# Fitting a nanobody to an ACT domain-containing protein

A methionine sits just past a pair of prolines, near the start of a short helix in an ACT domain-containing protein from Oscillospiraceae. That protein was the target here, and the binder was a nanobody, with each variant built on the best design so far, the incumbent. All structures and effects came from comparing computed models, and none was measured.

Target sequence: MKFRLTIDIDELNYAQAIRAILPFVKKEDIPLPEMVLSAAESPGVLENFLKFIPREKQDELILKTFDKNKVRIIAKAHRTAAKYGVDMKISDVSLEERTDDVIVY

Starting nanobody: QVQLVESGGGLVQAGGSLRLSCGASGTISSFSIMGWYRQASGKQRELVASITINGGTYYADSVKGRFTISRDNAKNTVYLQMNSLKPEDTAVYYCKAYTVSNFDFYEYWGQGTQVTVSS

Predicted structure:
Amino acid sequence: MKFRLTIDIDELNYAQAIRAILPFVKKEDIPLPEMVLSAAESPGVLENFLKFIPREKQDELILKTFDKNKVRIIAKAHRTAAKYGVDMKISDVSLEERTDDVIVY
Amino acid sequence: QVQLVESGGGLVQAGGSLRLSCGASGTISSFSIMGWYRQASGKQRELVASITINGGTYYADSVKGRFTISRDNAKNTVYLQMNSLKPEDTAVYYCKAYTVSNFDFYEYWGQGTQVTVSS
Repeated sequence: MKFRLTIDIDELNYAQAIRAILPFVKKEDIPLPEMVLSAAESPGVLENFLKFIPREKQDELILKTFDKNKVRIIAKAHRTAAKYGVDMKISDVSLEERTDDVIVY
Repeated sequence: QVQLVESGGGLVQAGGSLRLSCGASGTISSFSIMGWYRQASGKQRELVASITINGGTYYADSVKGRFTISRDNAKNTVYLQMNSLKPEDTAVYYCKAYTVSNFDFYEYWGQGTQVTVSS
């Protein structure tokens, strides 16, 4: 049997998310300046830089960063599952904007 | 056509101080982040310190407590106060800055200024 897991995220801290993936990705696959990424562990650098960027652009940056790093994200998920004794094969992951549209039948 | 211009480099005795300045020539918008890199002879260029437009700072471990970065947002100028200088601080110091325009990042480099610390 093939499964699909869907996770709804209502709030995401973009600076924390970027900081968390930095050890596992190439800096060139994150659309932020190298100076910002090199200093990302310093408190406030990512947060203050992101606040300079319009929110819509921050949203696009997060979606692009996830998409460019899908392979590394899947590899990390496999390693984490294996750490807990679970053997699984993940074929894809995706992140997309969730709309709050009301469905009318 | 925007160029960053460094000043304040030179020769100083160990334990001394220098203040580097970096400003832009020409018409520019505000820089979202500014900072300093250095390159010692035979080594790779390394980030020394950076400062965001809202005051977030970073320092390399080798300079913490000795160097202080600051900026004047009205002038788009960044400063590096270098105290308690050591011979290992000898390098060419480069200013670098980024601006954001229409959701794109534009980078600017200075040409570098030599800092030499004699023992």

Numbering runs sequentially along each chain, without an antibody scheme. Residues belong to the nanobody unless labelled as the target's.

## G56A/N102G

The G56A/N102G change seemed to help predicted binding enormously. The starting nanobody could not be placed reliably, but now A56 in CDR2 rested against target G44 and V45, while G102 in CDR3 grazed target P54. A methyl group may suit the shallow surface beside a glycine, and G102 may let CDR3 bend more freely, but neither mutation was tested alone. This variant became the incumbent.

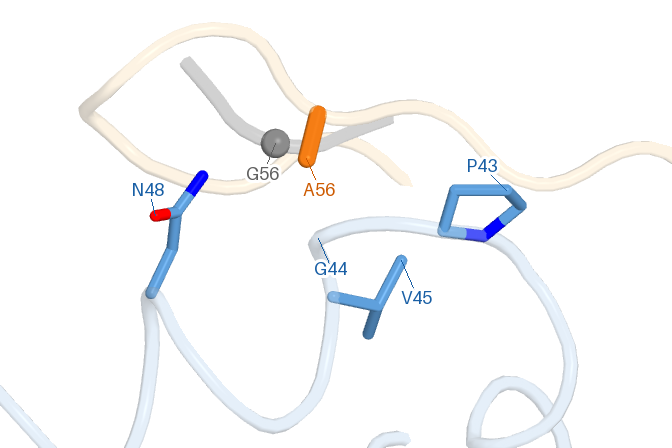
G56A beside target P43, G44, V45 and N48, with the old residue in gray, the new in orange and the target's in blue. These views use one predicted model apiece and draw its polar contacts as dashes; some don't hold up in repeat predictions, and the text doesn't count them.

## K96E/Y98I/F105D

Honestly, the K96E/Y98I/F105D mutant looked like a big step backward in the predictions. In the incumbent's CDR3, K96 met target M35, Y98 met target P33 and M35, and F105 nestled among target L32, P33, F49 and I53. The variant had no dependable pose and was dropped. Bringing two carboxylates to such a greasy surface was a plausible cause.

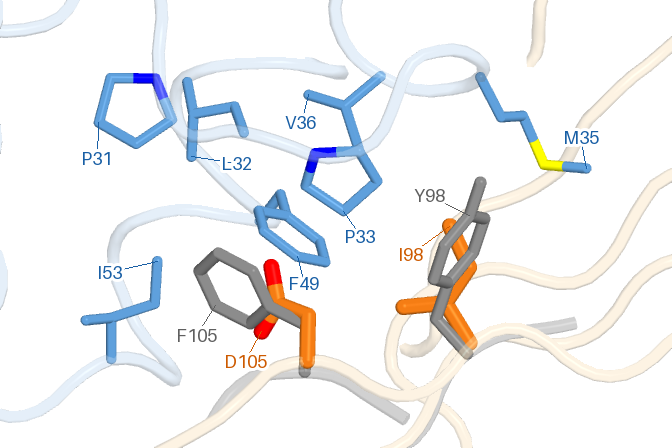
F105D and Y98I overlaid on the incumbent's pose, with target P31, L32, P33, M35, V36, F49 and I53.

## I53N

Of the two, the incumbent and the I53N variant, neither was predicted to be the better binder. Asparagine kept this CDR2 position's contact with target F52, and both it and neighboring N54 gained hydrogen bonds to target N48. Those bonds may only have repaid the cost of shedding water. I53 stayed.

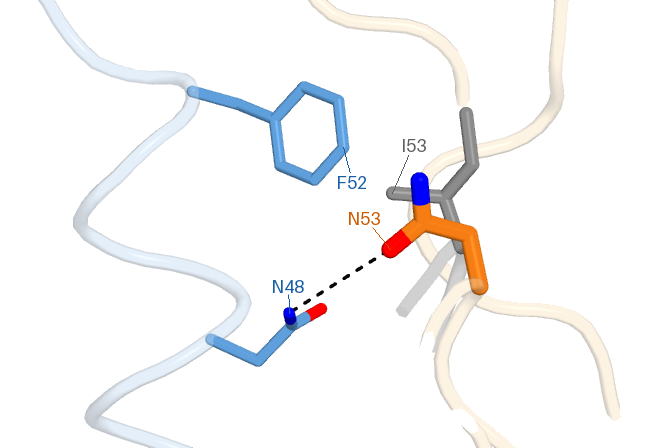
I53N with target N48 and F52.

## S32I/Y98M

Relative to the incumbent, S32I/Y98M did not appreciably alter the modelled association. In CDR1, I32 added target F52 to serine's contact with target F49, while M98 met target P33 and M35 as tyrosine had. Elsewhere, T52 gained a hydrogen bond to target N48 and S50 lost target M35. Gains and losses may have cancelled, and neither mutation was kept.

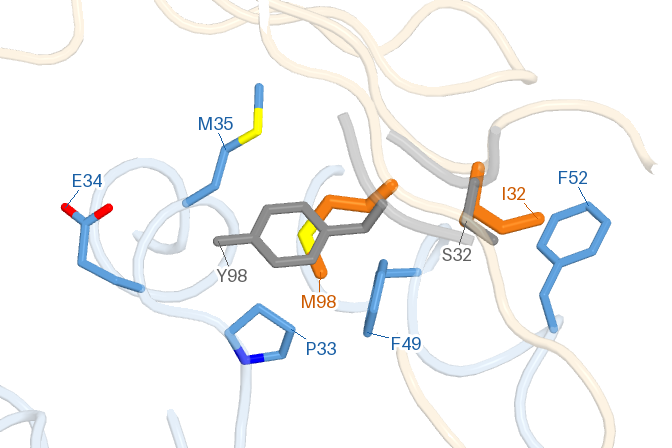
Y98M and S32I with target P33, E34, M35, F49 and F52.

## Y58F/G102D/F105Y

The Y58F/G102D/F105Y change seemed to hurt predicted binding. F58 still lay against target A39 and S42, but D102 lost glycine's faint touch on target P54. Y105 hydrogen-bonded to the backbone of target P31 while giving up target I53, perhaps a poor trade in a nonpolar patch. The incumbent held.

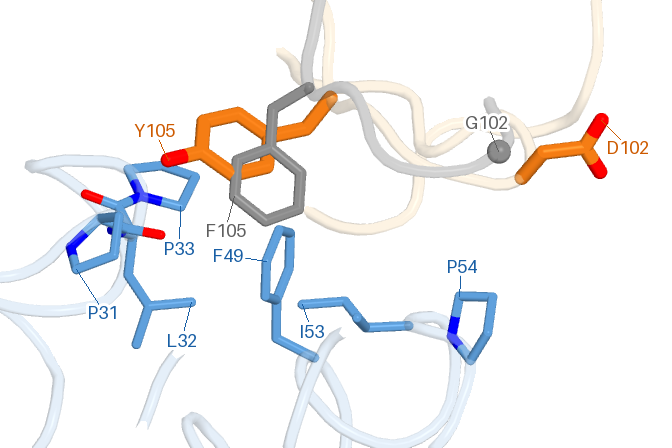
F105Y and G102D with target P31, L32, P33, F49, I53 and P54.

## Y58F

On its own, the Y58F mutant looked like a wash in the models. The CDR2 ring kept target A39 and S42 and also reached target E41. The hydroxyl therefore appeared dispensable, which pointed to G102D, F105Y or both for the previous loss. Y58 remained.

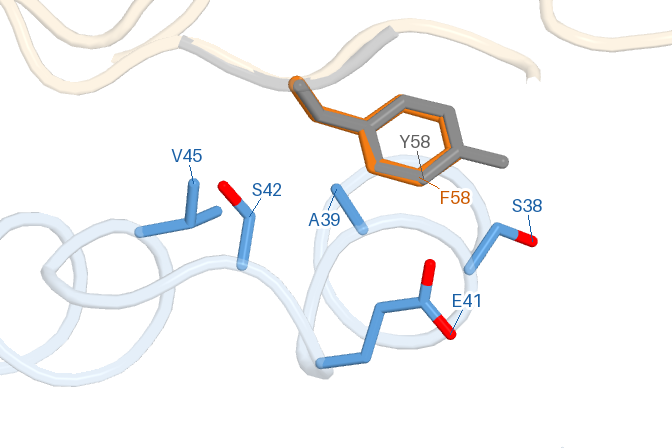
Y58F with target S38, A39, E41, S42 and V45.

## F103L

Between the incumbent and the F103L variant, the better predicted binder was the variant. In CDR3, F103 had contacted target P54, E56 and K57, with a backbone hydrogen bond to that lysine. Leucine lost the bond but settled against target I53, K57 and L61. Its smaller, branched side chain probably fitted these aliphatic neighbors better than a flat ring could. F103L was carried forward.

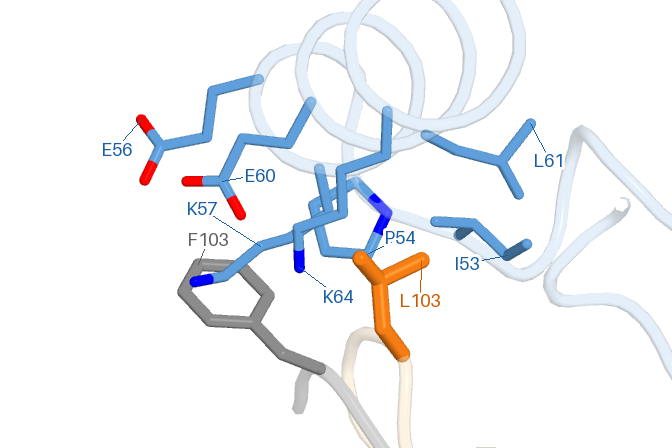
F103L with target I53, P54, E56, K57, E60, L61 and K64.

## S32A/I53F/N54M

Relative to the incumbent, S32A/I53F/N54M strengthened the predicted association. A32 retained target F49 and F52, F53 retained target F52, and M54 extended beyond target N48 to target K51. Plausibly, alanine suited the aromatic surface, phenylalanine offered ring-to-ring contact, and methionine lay along the lysine's hydrocarbon stem. Their contributions could not be separated, and all three joined the incumbent.

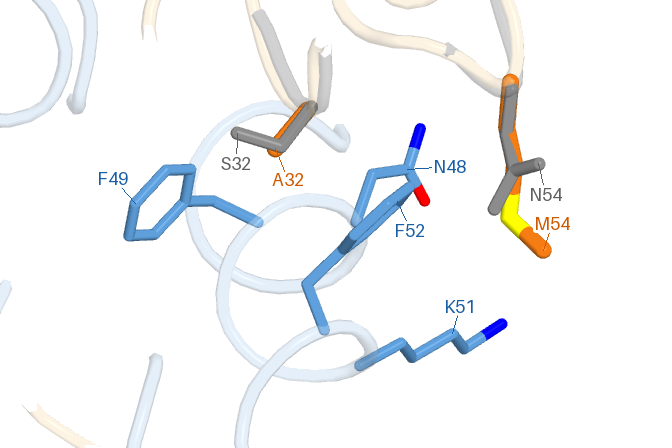
S32A and N54M with target N48, F49, K51 and F52.

## A32V/G35K/Y58W

The A32V/G35K/Y58W change seemed to hurt badly in the predictions. A32 had adjoined target F49 and F52, G35 had skimmed target M35, and Y58 had covered target A39 and S42. With all three enlarged, no convincing complex emerged. Crowding was a likely reason, possibly worsened by a charge beside the target's methionine. The variant was discarded.

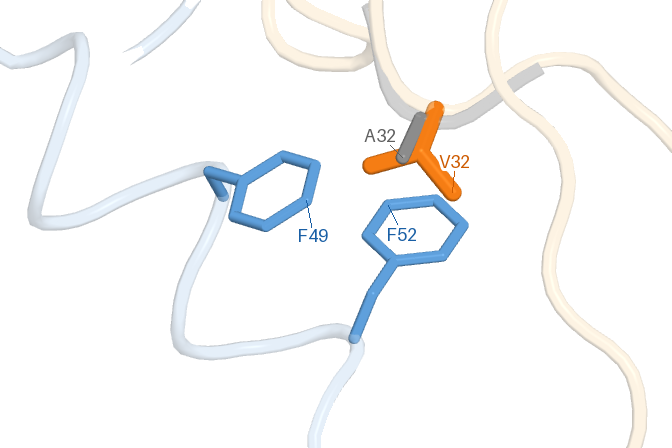
A32V overlaid on the incumbent's pose, with target F49 and F52.

## A32S/Y98R/F105D

Frankly, the A32S/Y98R/F105D mutant looked like a major setback for predicted binding. The original residues had together covered target L32, P33, M35, F49, F52 and I53, whereas the variant could not be positioned with confidence. F105D had now appeared in two collapses, both times in company, consistent with this hydrophobic stretch tolerating charge poorly. The incumbent stood.

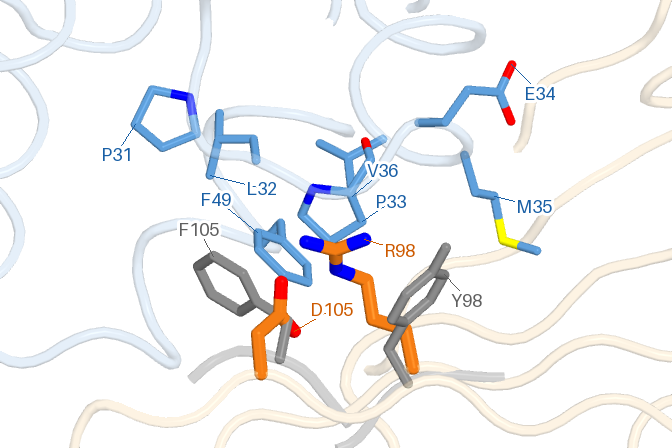
F105D and Y98R overlaid on the incumbent's pose, with target P31, L32, P33, E34, M35, V36 and F49.

## A56S/V100I

Of the incumbent and the A56S/V100I variant, the incumbent was expected to bind better, and it stayed. S56 kept target G44 and V45 and added a hydrogen bond to target N48. In CDR3, I100 kept valine's partners, target F49 and F52, and added target I53. These apparent gains did not explain the loss.

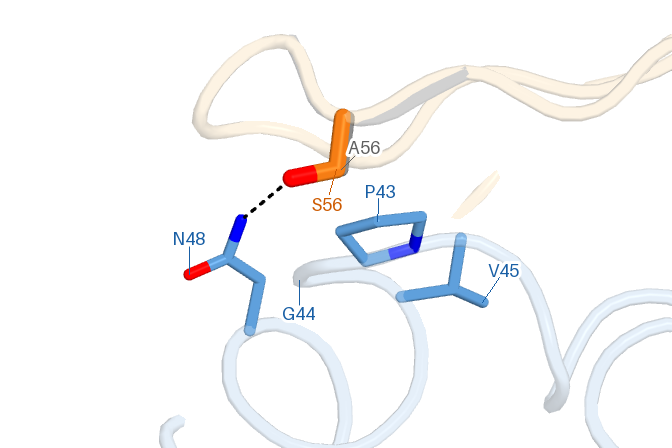
A56S with target P43, G44, V45 and N48.

## T52E

Compared with the incumbent, T52E left the computed association about the same. Threonine in CDR2 had touched target V45 and hydrogen-bonded to target N48. Glutamate lost the valine but still bonded to the asparagine, so a polar partner may have made its charge tolerable. T52 was retained.

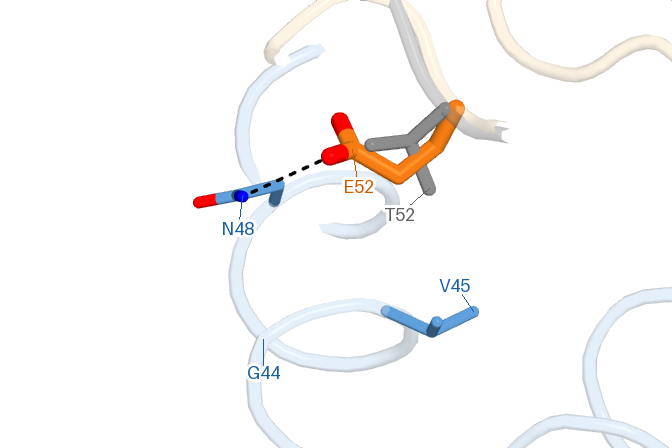
T52E with target G44, V45 and N48.

## G35Y/G102T

The G35Y/G102T change seemed to damage predicted binding severely. G35 had only brushed target M35, and G102 target I53, P54 and K57, yet replacing them left no trustworthy pose. One or both glycines may have supplied clearance or a backbone shape that larger residues could not. Both were kept.

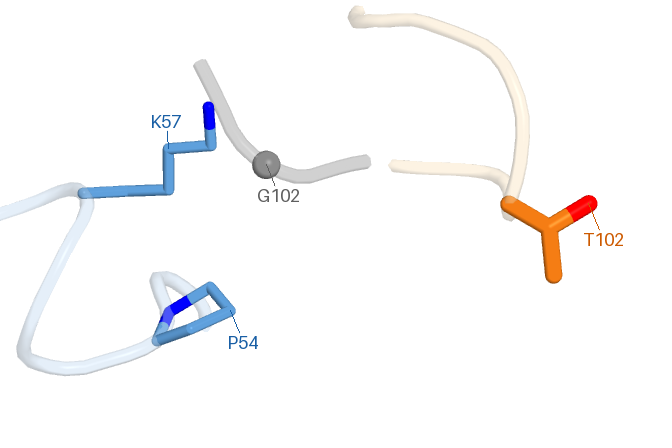
G102T overlaid on the incumbent's pose, with target P54 and K57.

## S30K/Y98L/F105L

The S30K/Y98L/F105L mutant looked like a step backward in the models. K30 in CDR1 leaned more fully on target F52 than serine had, and L98 preserved contact with target P33 and M35. However, L105 lost target L32 and I53. Although L103 gained target P54, I33 lost target V36, and L47 and S50 lost target M35. The smaller CDR3 side chains may have shifted how the nanobody sat, and the variant was set aside.

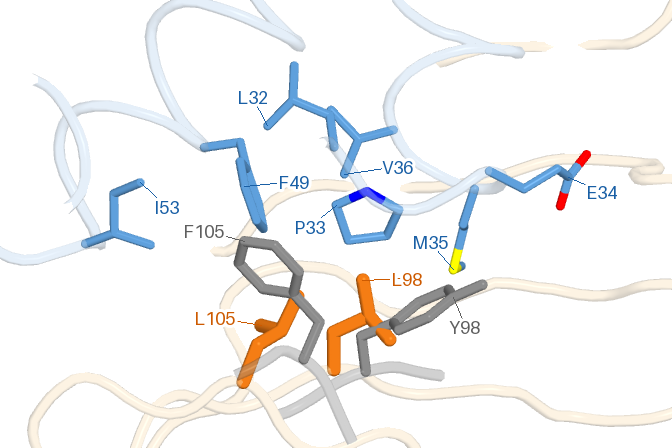
F105L and Y98L with target L32, P33, E34, M35, V36, F49 and I53.

## A32S/M54G/L103F

Of the two, the incumbent and the A32S/M54G/L103F variant, the better modelled binder was the incumbent. S32 still met target F49 and F52, but G54 lost target K51 and scarcely reached target N48. Where L103 had contacted target I53, K57 and E60, phenylalanine kept only the lysine. This agreed with the earlier preference for leucine, though the other mutations may have contributed. None was adopted.

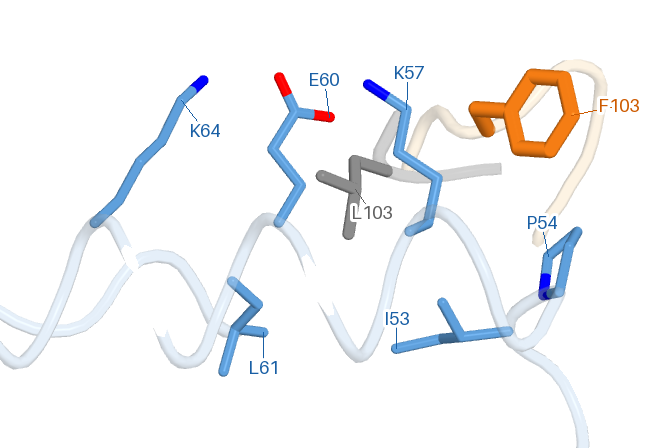
L103F with target I53, P54, K57, E60, L61 and K64.

## G102H/F105T

Relative to the incumbent, G102H/F105T weakened the predicted association. Of glycine's light contacts, H102 kept only target P54. T105 lost target L32 and I53 and merely grazed target P33 and F49, while L103 slipped off target I53 and K57. Threonine was probably too short to replace the ring, and either mutation could have reshaped CDR3. The incumbent was unchanged.

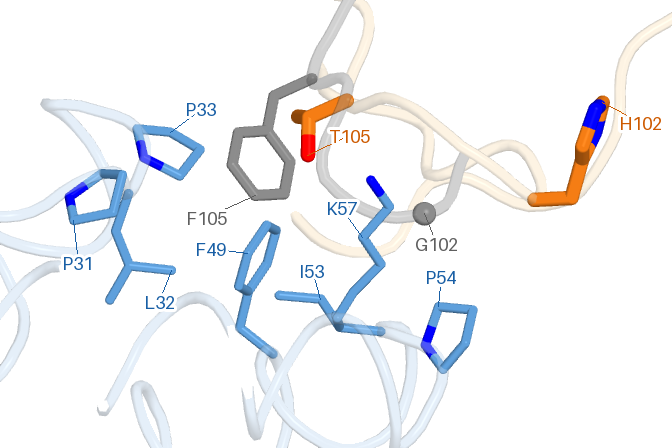
F105T and G102H with target P31, L32, P33, F49, I53, P54 and K57.

## What this target wants

The best design overall carried S32A/I53F/N54M/G56A/N102G/F103L. It had a confidently modelled interface and was predicted to bind far better than the start.

Final nanobody: QVQLVESGGGLVQAGGSLRLSCGASGTISSFAIMGWYRQASGKQRELVASITFMGATYYADSVKGRFTISRDNAKNTVYLQMNSLKPEDTAVYYCKAYTVSGLDFYEYWGQGTQVTVSS

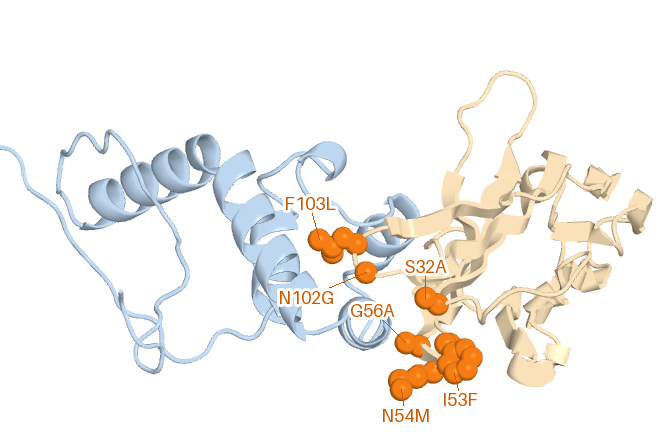
The final complex, with the target pale blue, the nanobody pale orange and side chains that differ from the start as orange spheres.

The predictions favored broad nonpolar coverage of two neighboring areas. Target M35 was surrounded by I33, Y37, L47, S50, K96 and Y98, with framework Y37 also hydrogen-bonding to target E34. The target's F49, F52 and I53 were covered by a small A32, aliphatic V100 and L103, and aromatic F53 and F105. Leucine at 103 was the only gain isolated by a single mutation. Every variant that replaced F105 fared worse, though each carried other mutations too.

Around those areas, the favored design had glycines at 35 and 102, alanine at 56, a long nonpolar side chain at 54, a ring at 58, and a hydrogen-bonding partner for target N48 at 52. The predictions argued against charge at 98 or 105, shrinking F105, and adding bulk at the two glycines. They also gave little reason to chase extra hydrogen bonds, which repeatedly appeared without improving expected binding.